The target was the regulatory protein RecX.

Target sequence: MSRSRAVVSSSVSTARHPYEDLIAHLTRTSPLGPGEAARVVADVLSYFSDSTEEYVRRRHGELKSKGFTNDEIFPRIAAELRGRRVAAPELSLRQLRRIVYG

Starting minibinder sequence: GLEDLFEAVKAESPKTQLILLAAIVAVVEKAGIPVSDEDRELMRKHFREAREVLERRIRKGEANEYEKYNFDLLSRWLERN

In silico complex, binder last:
Amino acid sequence: MSRSRAVVSSSVSTARHPYEDLIAHLTRTSPLGPGEAARVVADVLSYFSDSTEEYVRRRHGELKSKGFTNDEIFPRIAAELRGRRVAAPELSLRQLRRIVYG
Amino acid sequence: GLEDLFEAVKAESPKTQLILLAAIVAVVEKAGIPVSDEDRELMRKHFREAREVLERRIRKGEANEYEKYNFDLLSRWLERN
Repeated sequence: MSRSRAVVSSSVSTARHPYEDLIAHLTRTSPLGPGEAARVVADVLSYFSDSTEEYVRRRHGELKSKGFTNDEIFPRIAAELRGRRVAAPELSLRQLRRIVYG
Repeated sequence: GLEDLFEAVKAESPKTQLILLAAIVAVVEKAGIPVSDEDRELMRKHFREAREVLERRIRKGEANEYEKYNFDLLSRWLERN
């Protein structure tokens, strides 16, 4: 029995769109309707999708106000991102500088 | 930021707050969202408070099936984090 080729629903989509399954899960496990569940999923993802850039900007400001130079700050932020419990984007020092300065 | 998300949740009715906090847990876990140590501590604070409310409602026999599910969901997350 093939586990990957005969299914028409979410099981066939092996690497795409887990959010449809998440929306269905929320609808099944809460009083939220499907539209409300989709809205909640989008809102939560929106808040988290900016969190790495927001962290970089905030942390840079904190260290700068304490008198650290950019040459000290960006390697430290890169190390802090690598120490996070979940995977963070691989960011170069150039990319960190661009997040702060544009 | 995540603080802004929890502020938006606090603007809702108490019942809606519990629903939204449980949904946040489900989204974070099932979508594989990266969570910093600072964000994790903020989540612990809010989820612990929600779990206490749900526990009291369960003890009083006031909780519906969604609330019982959400209590278990929050408890499992807090145990692992």

All structures and changes in binding described here were computed, and none was measured in the laboratory.

## Step 1: S36E

Applied to the starting binder, S36E was predicted to be neutral for binding. S36, in a binder loop, had no stable contact with RecX, whereas the longer glutamate reached target Y55. Elsewhere, binder V27 lost touch with target L45. The new contact brought no net benefit, and serine was retained.

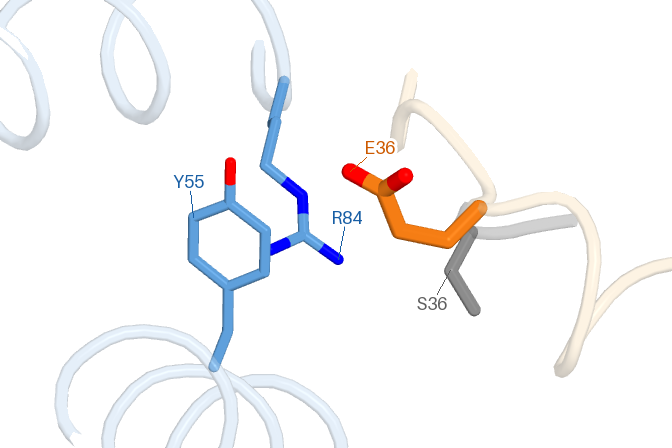
S36E near target Y55 and R84, with the old side chain in gray, the new one in orange and target residues in blue. Throughout, dashed lines are the polar contacts of just the one model drawn; a bond that most other predictions lack is treated as absent in the text.

## Step 2: K30F

Swapped into the working design, K30F boosted predicted binding. K30, in the binder's second helix, had lain against target L22 and H25. Phenylalanine kept the L22 contact, gave up H25 and gained a backbone hydrogen bond to target R85. An uncharged ring plausibly suited the nonpolar L22 better than lysine had. The mutation was carried forward.

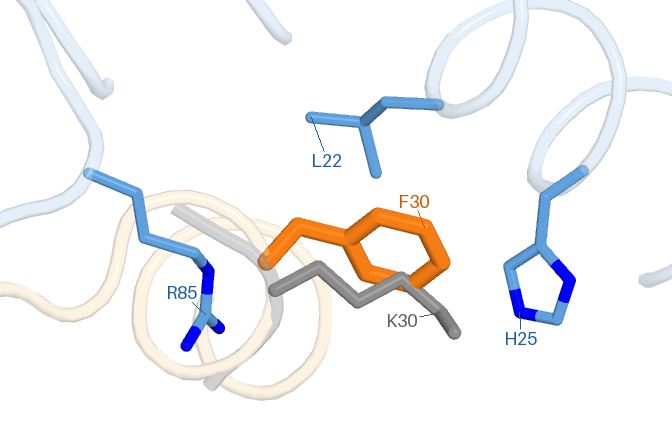
K30F beside target L22, H25 and R85.

## Step 3: F30Y and D37W

The F30Y/D37W variant was predicted to engage RecX less strongly than the working design. Y30 touched target D21, L22 and H25 but lacked the hydrogen bond to R85. In the third helix, D37 had formed salt bridges with target R59 and K66 and a backbone hydrogen bond to E62, despite their like charges; tryptophan made no lasting contact. Binder A31, P34 and E38 also lost interactions. Removing this polar network may have been costly, but the two effects could not be separated. Both mutations were discarded.

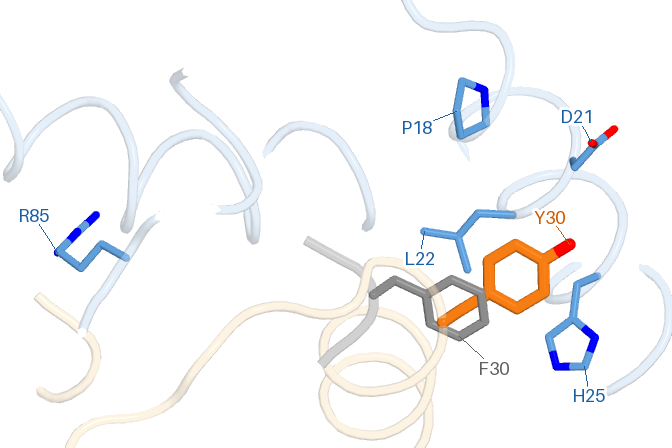
F30Y with target P18, D21, L22, H25 and R85.

## Step 4: V27T and A31L

With V27T and A31L, predicted recognition of the target improved. Both lay in the second helix. Threonine preserved valine's contacts with target L22, V41 and V44, but not L45. Leucine exchanged alanine's backbone hydrogen bond with R85 for side-chain packing against target Y19, L22 and L45, while binder L20, A23 and P34 lost contacts. Better filling of this hydrophobic patch offered a possible explanation, although this step alone could not apportion the credit. Both mutations entered the working design.

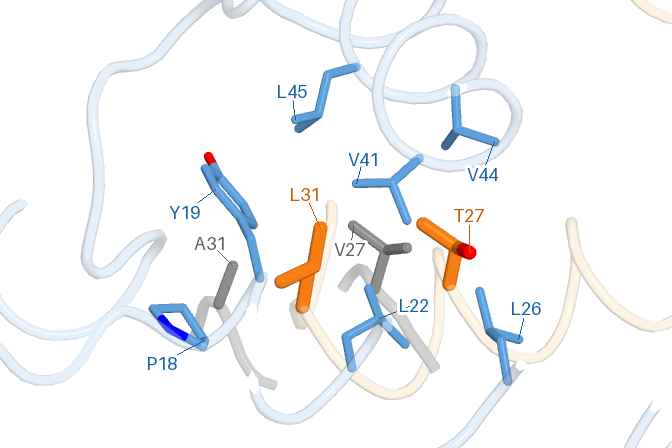
V27T and A31L among target P18, Y19, L22, L26, V41, V44 and L45.

## Step 5: T27K and Y66H

T27K and Y66H together sent predicted binding sharply down. T27 had sat among target L22, V41 and V44, and binder Y66, in the fourth helix, had covered target T29, S30 and P31. The variant could not be placed reliably on RecX, so its contacts were unknown. A long, charged lysine would be hard to accommodate in that nonpolar site, but the histidine may also have contributed. Neither was kept.

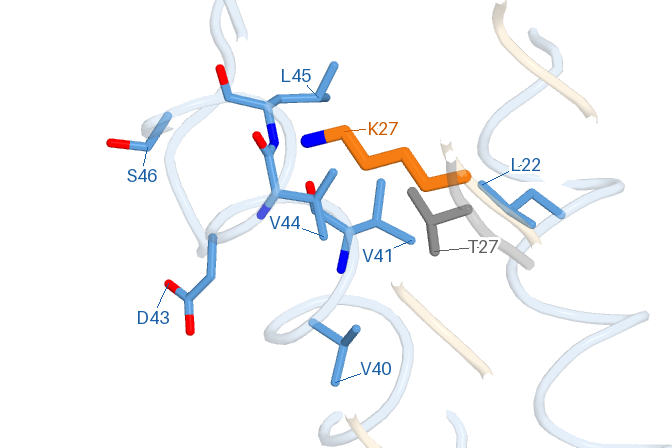
T27K laid onto the earlier design's pose, near target L22, V40, V41, D43, V44, L45 and S46.

## Step 6: L31E

Applied alone, L31E was predicted to be detrimental to binding. Glutamate still met target Y19 but no longer reached L22 or L45. Along the same binder helix, L20 and A23 regained contacts and T27 traded target V41 for L45, without making up the loss. The result suggested that this patch preferred a hydrocarbon side chain to a carboxylate, which is costly to strip of water. L31 stayed.

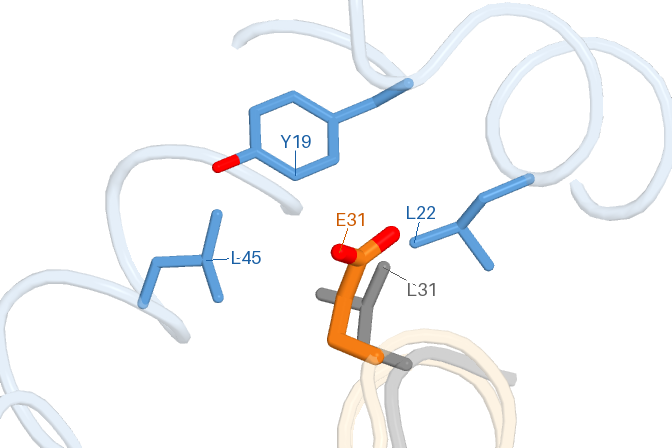
L31E facing target Y19, L22 and L45.

## Step 7: F30L

Introduced into the working design, F30L severely impaired modelled binding. F30 had by then settled against target D21 and L22; leucine touched L22 and H25, and the binder shifted on the target. Since both residues are nonpolar, hydrophobicity alone was evidently insufficient, and the broad, flat ring may have helped to hold the pose. Phenylalanine was retained.

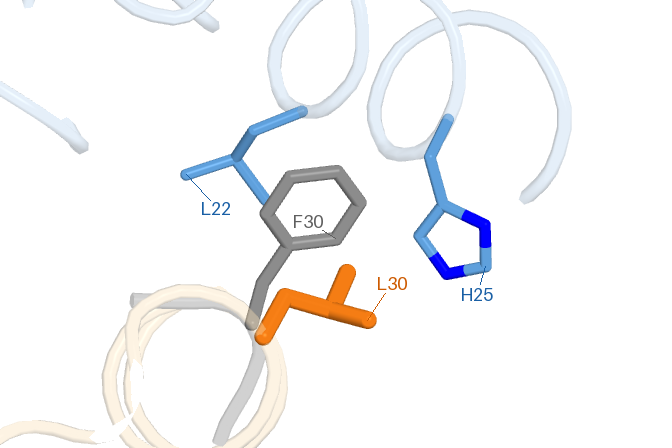
F30L next to target L22 and H25.

## Step 8: Y66D

The Y66D variant was expected to engage the target less strongly than the working design. Tyrosine had spanned target T29, S30 and P31, where a helix gives way to a loop, but the short aspartate reached only T29. New contacts from binder S36, D37 and Y69 did not compensate. A small, charged group was probably a poor substitute for a ring resting against proline, and the mutation was dropped.

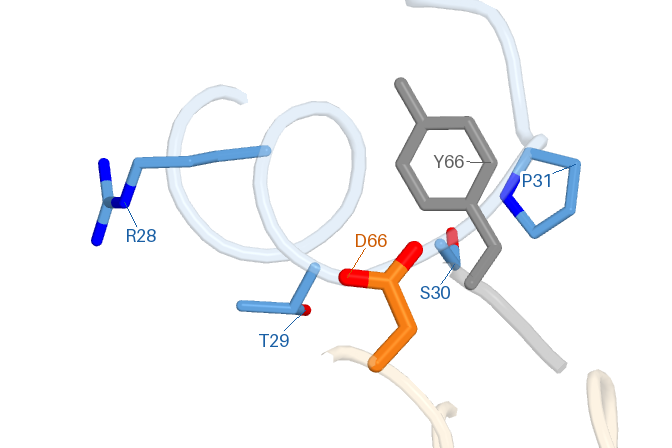
Y66D alongside target R28, T29, S30 and P31.

## Step 9: D4A and L20F

In the D4A/L20F variant, predicted recognition was poorer than in the working design. Alanine gave up the contact that D4, in the first helix, had made with target Y47. In the second helix, L20 had only grazed target V40, whereas phenylalanine met both V40 and L32. Binder L2 moved from target F48 to Y47, and D39 hydrogen-bonded to Y47, but L5 and V28 lost their contacts with Y47 and F48, respectively. Disturbed packing around these aromatics may have outweighed the gains, though neither mutation could be singled out. Both were set aside.

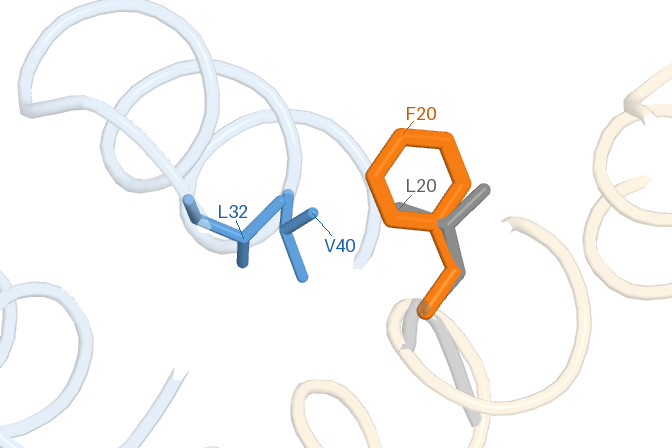
L20F with target L32 and V40.

## Step 10: F30W

F30W moved predicted binding up. Tryptophan kept phenylalanine's contacts with target D21 and L22, extended to H25 and formed a backbone hydrogen bond to R85. The larger ring system presumably covered more of this target helix, consistent with the preference for an aromatic face suggested by F30L. W30 joined the working design.

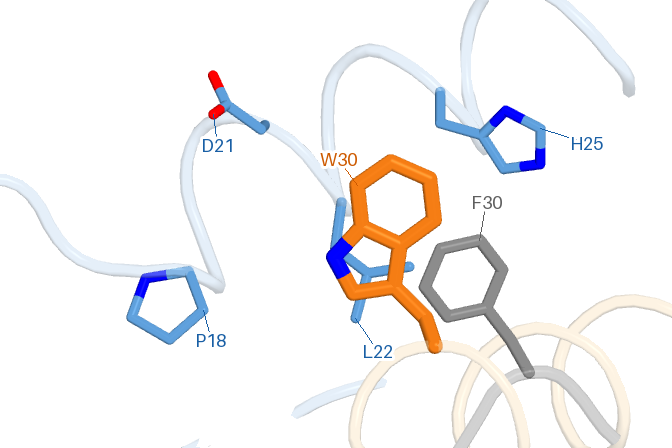
F30W against target P18, D21, L22 and H25.

## Step 11: W30I and Y66I

Applied together, W30I and Y66I were predicted to be highly detrimental. I30 retained target L22 and H25 but lost D21 and the hydrogen bond to R85, while I66 retained T29 and S30 but lost P31. Binder A23 and T27 also parted from target V40 and V41, respectively. The individual costs were unresolved, but the outcome agreed with the earlier single mutations that removed a ring at either position. Both aromatics were kept.

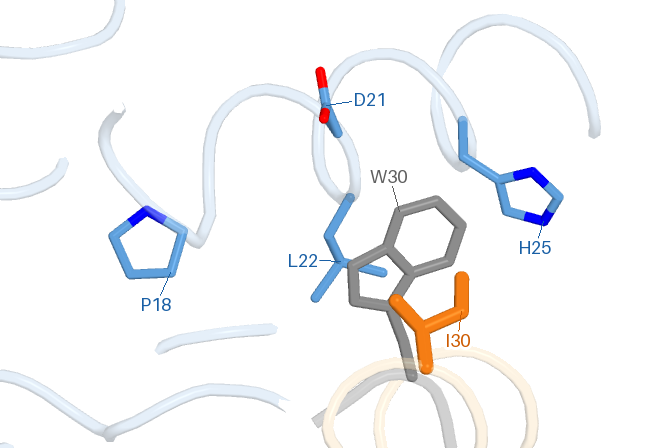
W30I near target P18, D21, L22 and H25.

## Step 12: L2V

Placed in the working design, L2V strengthened computed binding. Near the start of the first helix, valine maintained leucine's contact with target F48 and added a backbone-to-backbone hydrogen bond with Y47. Binder L5 also gained F48, while P34 lost target R84. The shorter side chain may have let this end of the helix settle closer to the aromatic pair. V2 was carried forward.

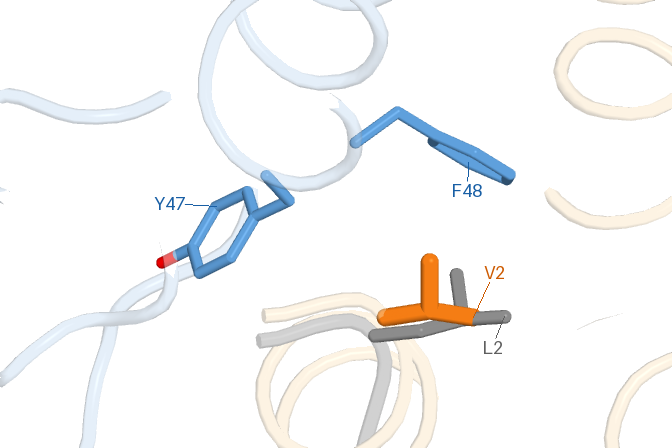
L2V beside target Y47 and F48.

## Step 13: I19T

The I19T variant was predicted to engage RecX about as strongly as the working design. From the second helix, threonine touched the same target loop residues as isoleucine, P31 and L32. Both side chains branch at the beta carbon, and this shared shape may have mattered more than the added polarity. The working design kept I19.

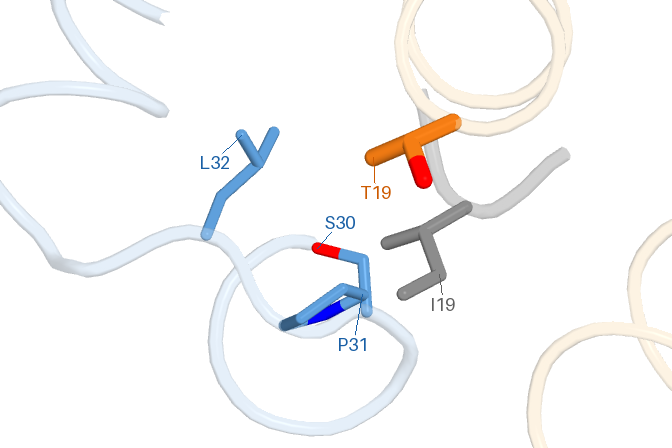
I19T by the target loop residues S30, P31 and L32.

## Step 14: L5K

In the L5K variant, modelled recognition fell below that of the working design. Lysine preserved this first-helix position's contacts with target Y47 and F48 and added a salt bridge to D43. Binder W30 and L31 gained backbone hydrogen bonds to target R85, and L31 reached V86, whereas V35 lost F48. These contacts did not readily explain the decline; possibly an exposed salt bridge could not repay the loss of leucine's nonpolar bulk. L5 was retained.

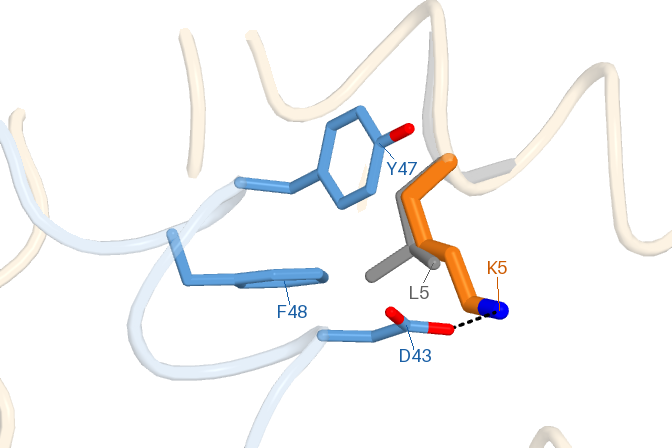
L5K with target D43, Y47 and F48.

## Step 15: T27V

T27V, a return to the starting residue, left predicted binding essentially flat. Valine shared threonine's contacts with target L22, V41 and V44 and added L26, while binder A23 lost V40. The site thus accepted either small, branched residue, which suggested that A31L had supplied the gain in step 4, although the background had since changed. T27 remained.

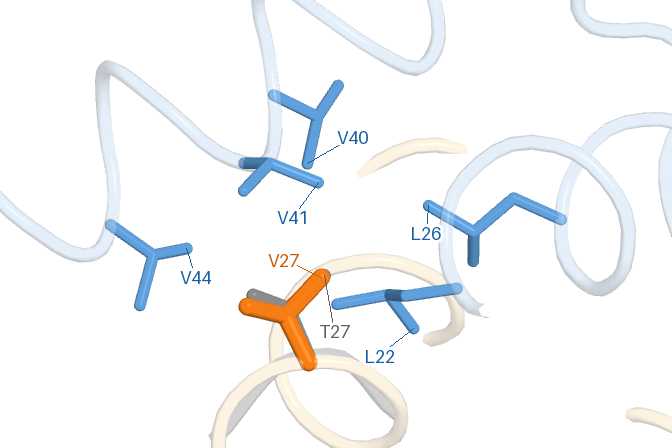
T27V among target L22, L26, V40, V41 and V44.

## Step 16: I19F and V35W

Combined, I19F and V35W were predicted to be very harmful to binding. F19 kept target P31 but lost L32, and W35, in the loop after the second helix, abandoned valine's contact with target F48. The backbone bond between binder V2 and target Y47 also disappeared, and new polar interactions from binder W30, S36 and D37 did not offset the losses. One or both rings may have been too bulky for sites that had held compact residues. Neither was adopted.

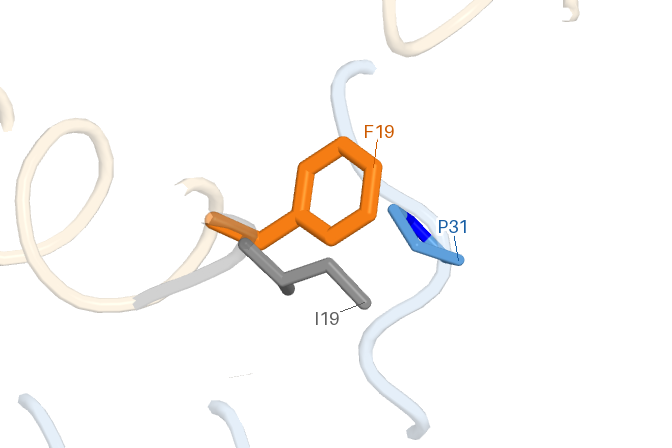
I19F next to target P31.

## Step 17: M43L

Swapped into the third helix, M43L weakened predicted binding. Methionine and leucine both touched target F48, so the contacts alone did not account for the difference. The flexible, unbranched methionine may have fitted the ring more closely, and it was retained.

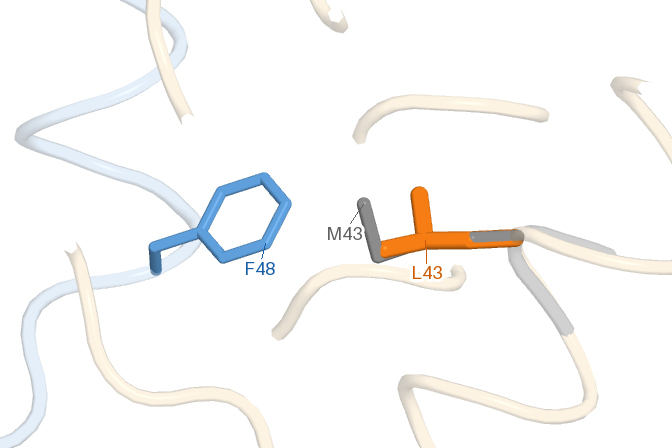
M43L facing target F48.

## Step 18: E12T

The E12T variant was expected to bind about as well as the working design. Neither glutamate nor threonine at this binder loop position made a persistent contact with RecX, which probably explained why removing the charge mattered little. E12 was left in place.

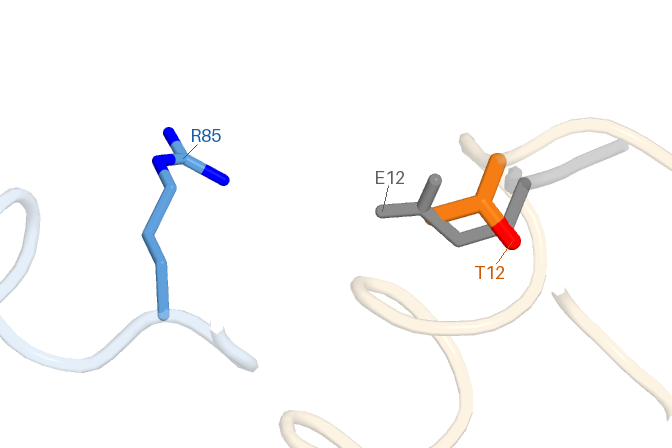
E12T in the vicinity of target R85.

## The resulting design

The best design was the one reached in step 12, which differed from the start by L2V, V27T, K30W and A31L. Its predicted binding was far better than that of the starting binder, and its interface was modelled with confidence.

Final sequence: GVEDLFEAVKAESPKTQLILLAAIVATVEWLGIPVSDEDRELMRKHFREAREVLERRIRKGEANEYEKYNFDLLSRWLERN

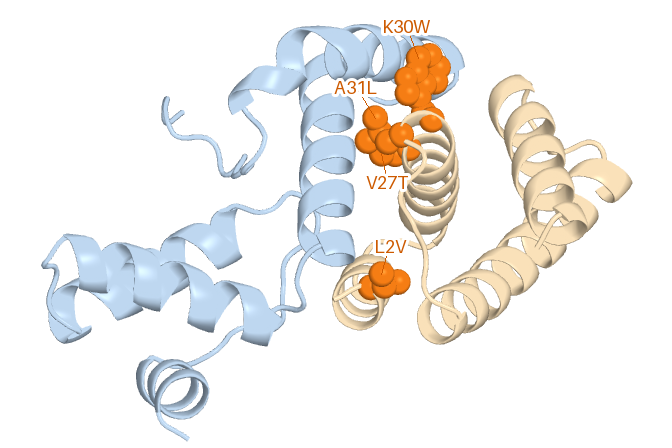
The final complex, with RecX in pale blue, the binder in pale orange and the side chains that differ from the start as orange spheres.

The predictions favored a largely nonpolar interface centred on the binder's second helix. Position 30 called for a broad aromatic against target D21, L22 and H25, with tryptophan the best tried. Position 31 favored leucine against Y19, L22 and L45, and position 27 accepted threonine or valine among L22, V41 and V44. Along the target's T29 to L32 stretch, the preferred arrangement was tyrosine at binder position 66 and a compact, branched residue at 19.

Target Y47 and F48 formed a second anchor. The binder surrounded F48 with V2, L5, V28, I33, V35 and M43, and the predictions preferred valine at 2, leucine at 5 and methionine at 43. Backbone hydrogen bonds from binder G1 to target D50 and from V2 to Y47 completed this edge.

The predictions disfavored charges at binder positions 5, 31 and 66 and aliphatic replacements for the ring at 30. Lysine at 27 and large rings at 19, 20, 35 and 37 also accompanied losses, though only in paired mutations. The loop mutations at 12 and 36 made little difference, and an added salt bridge or hydrogen bond did not by itself secure stronger predicted binding.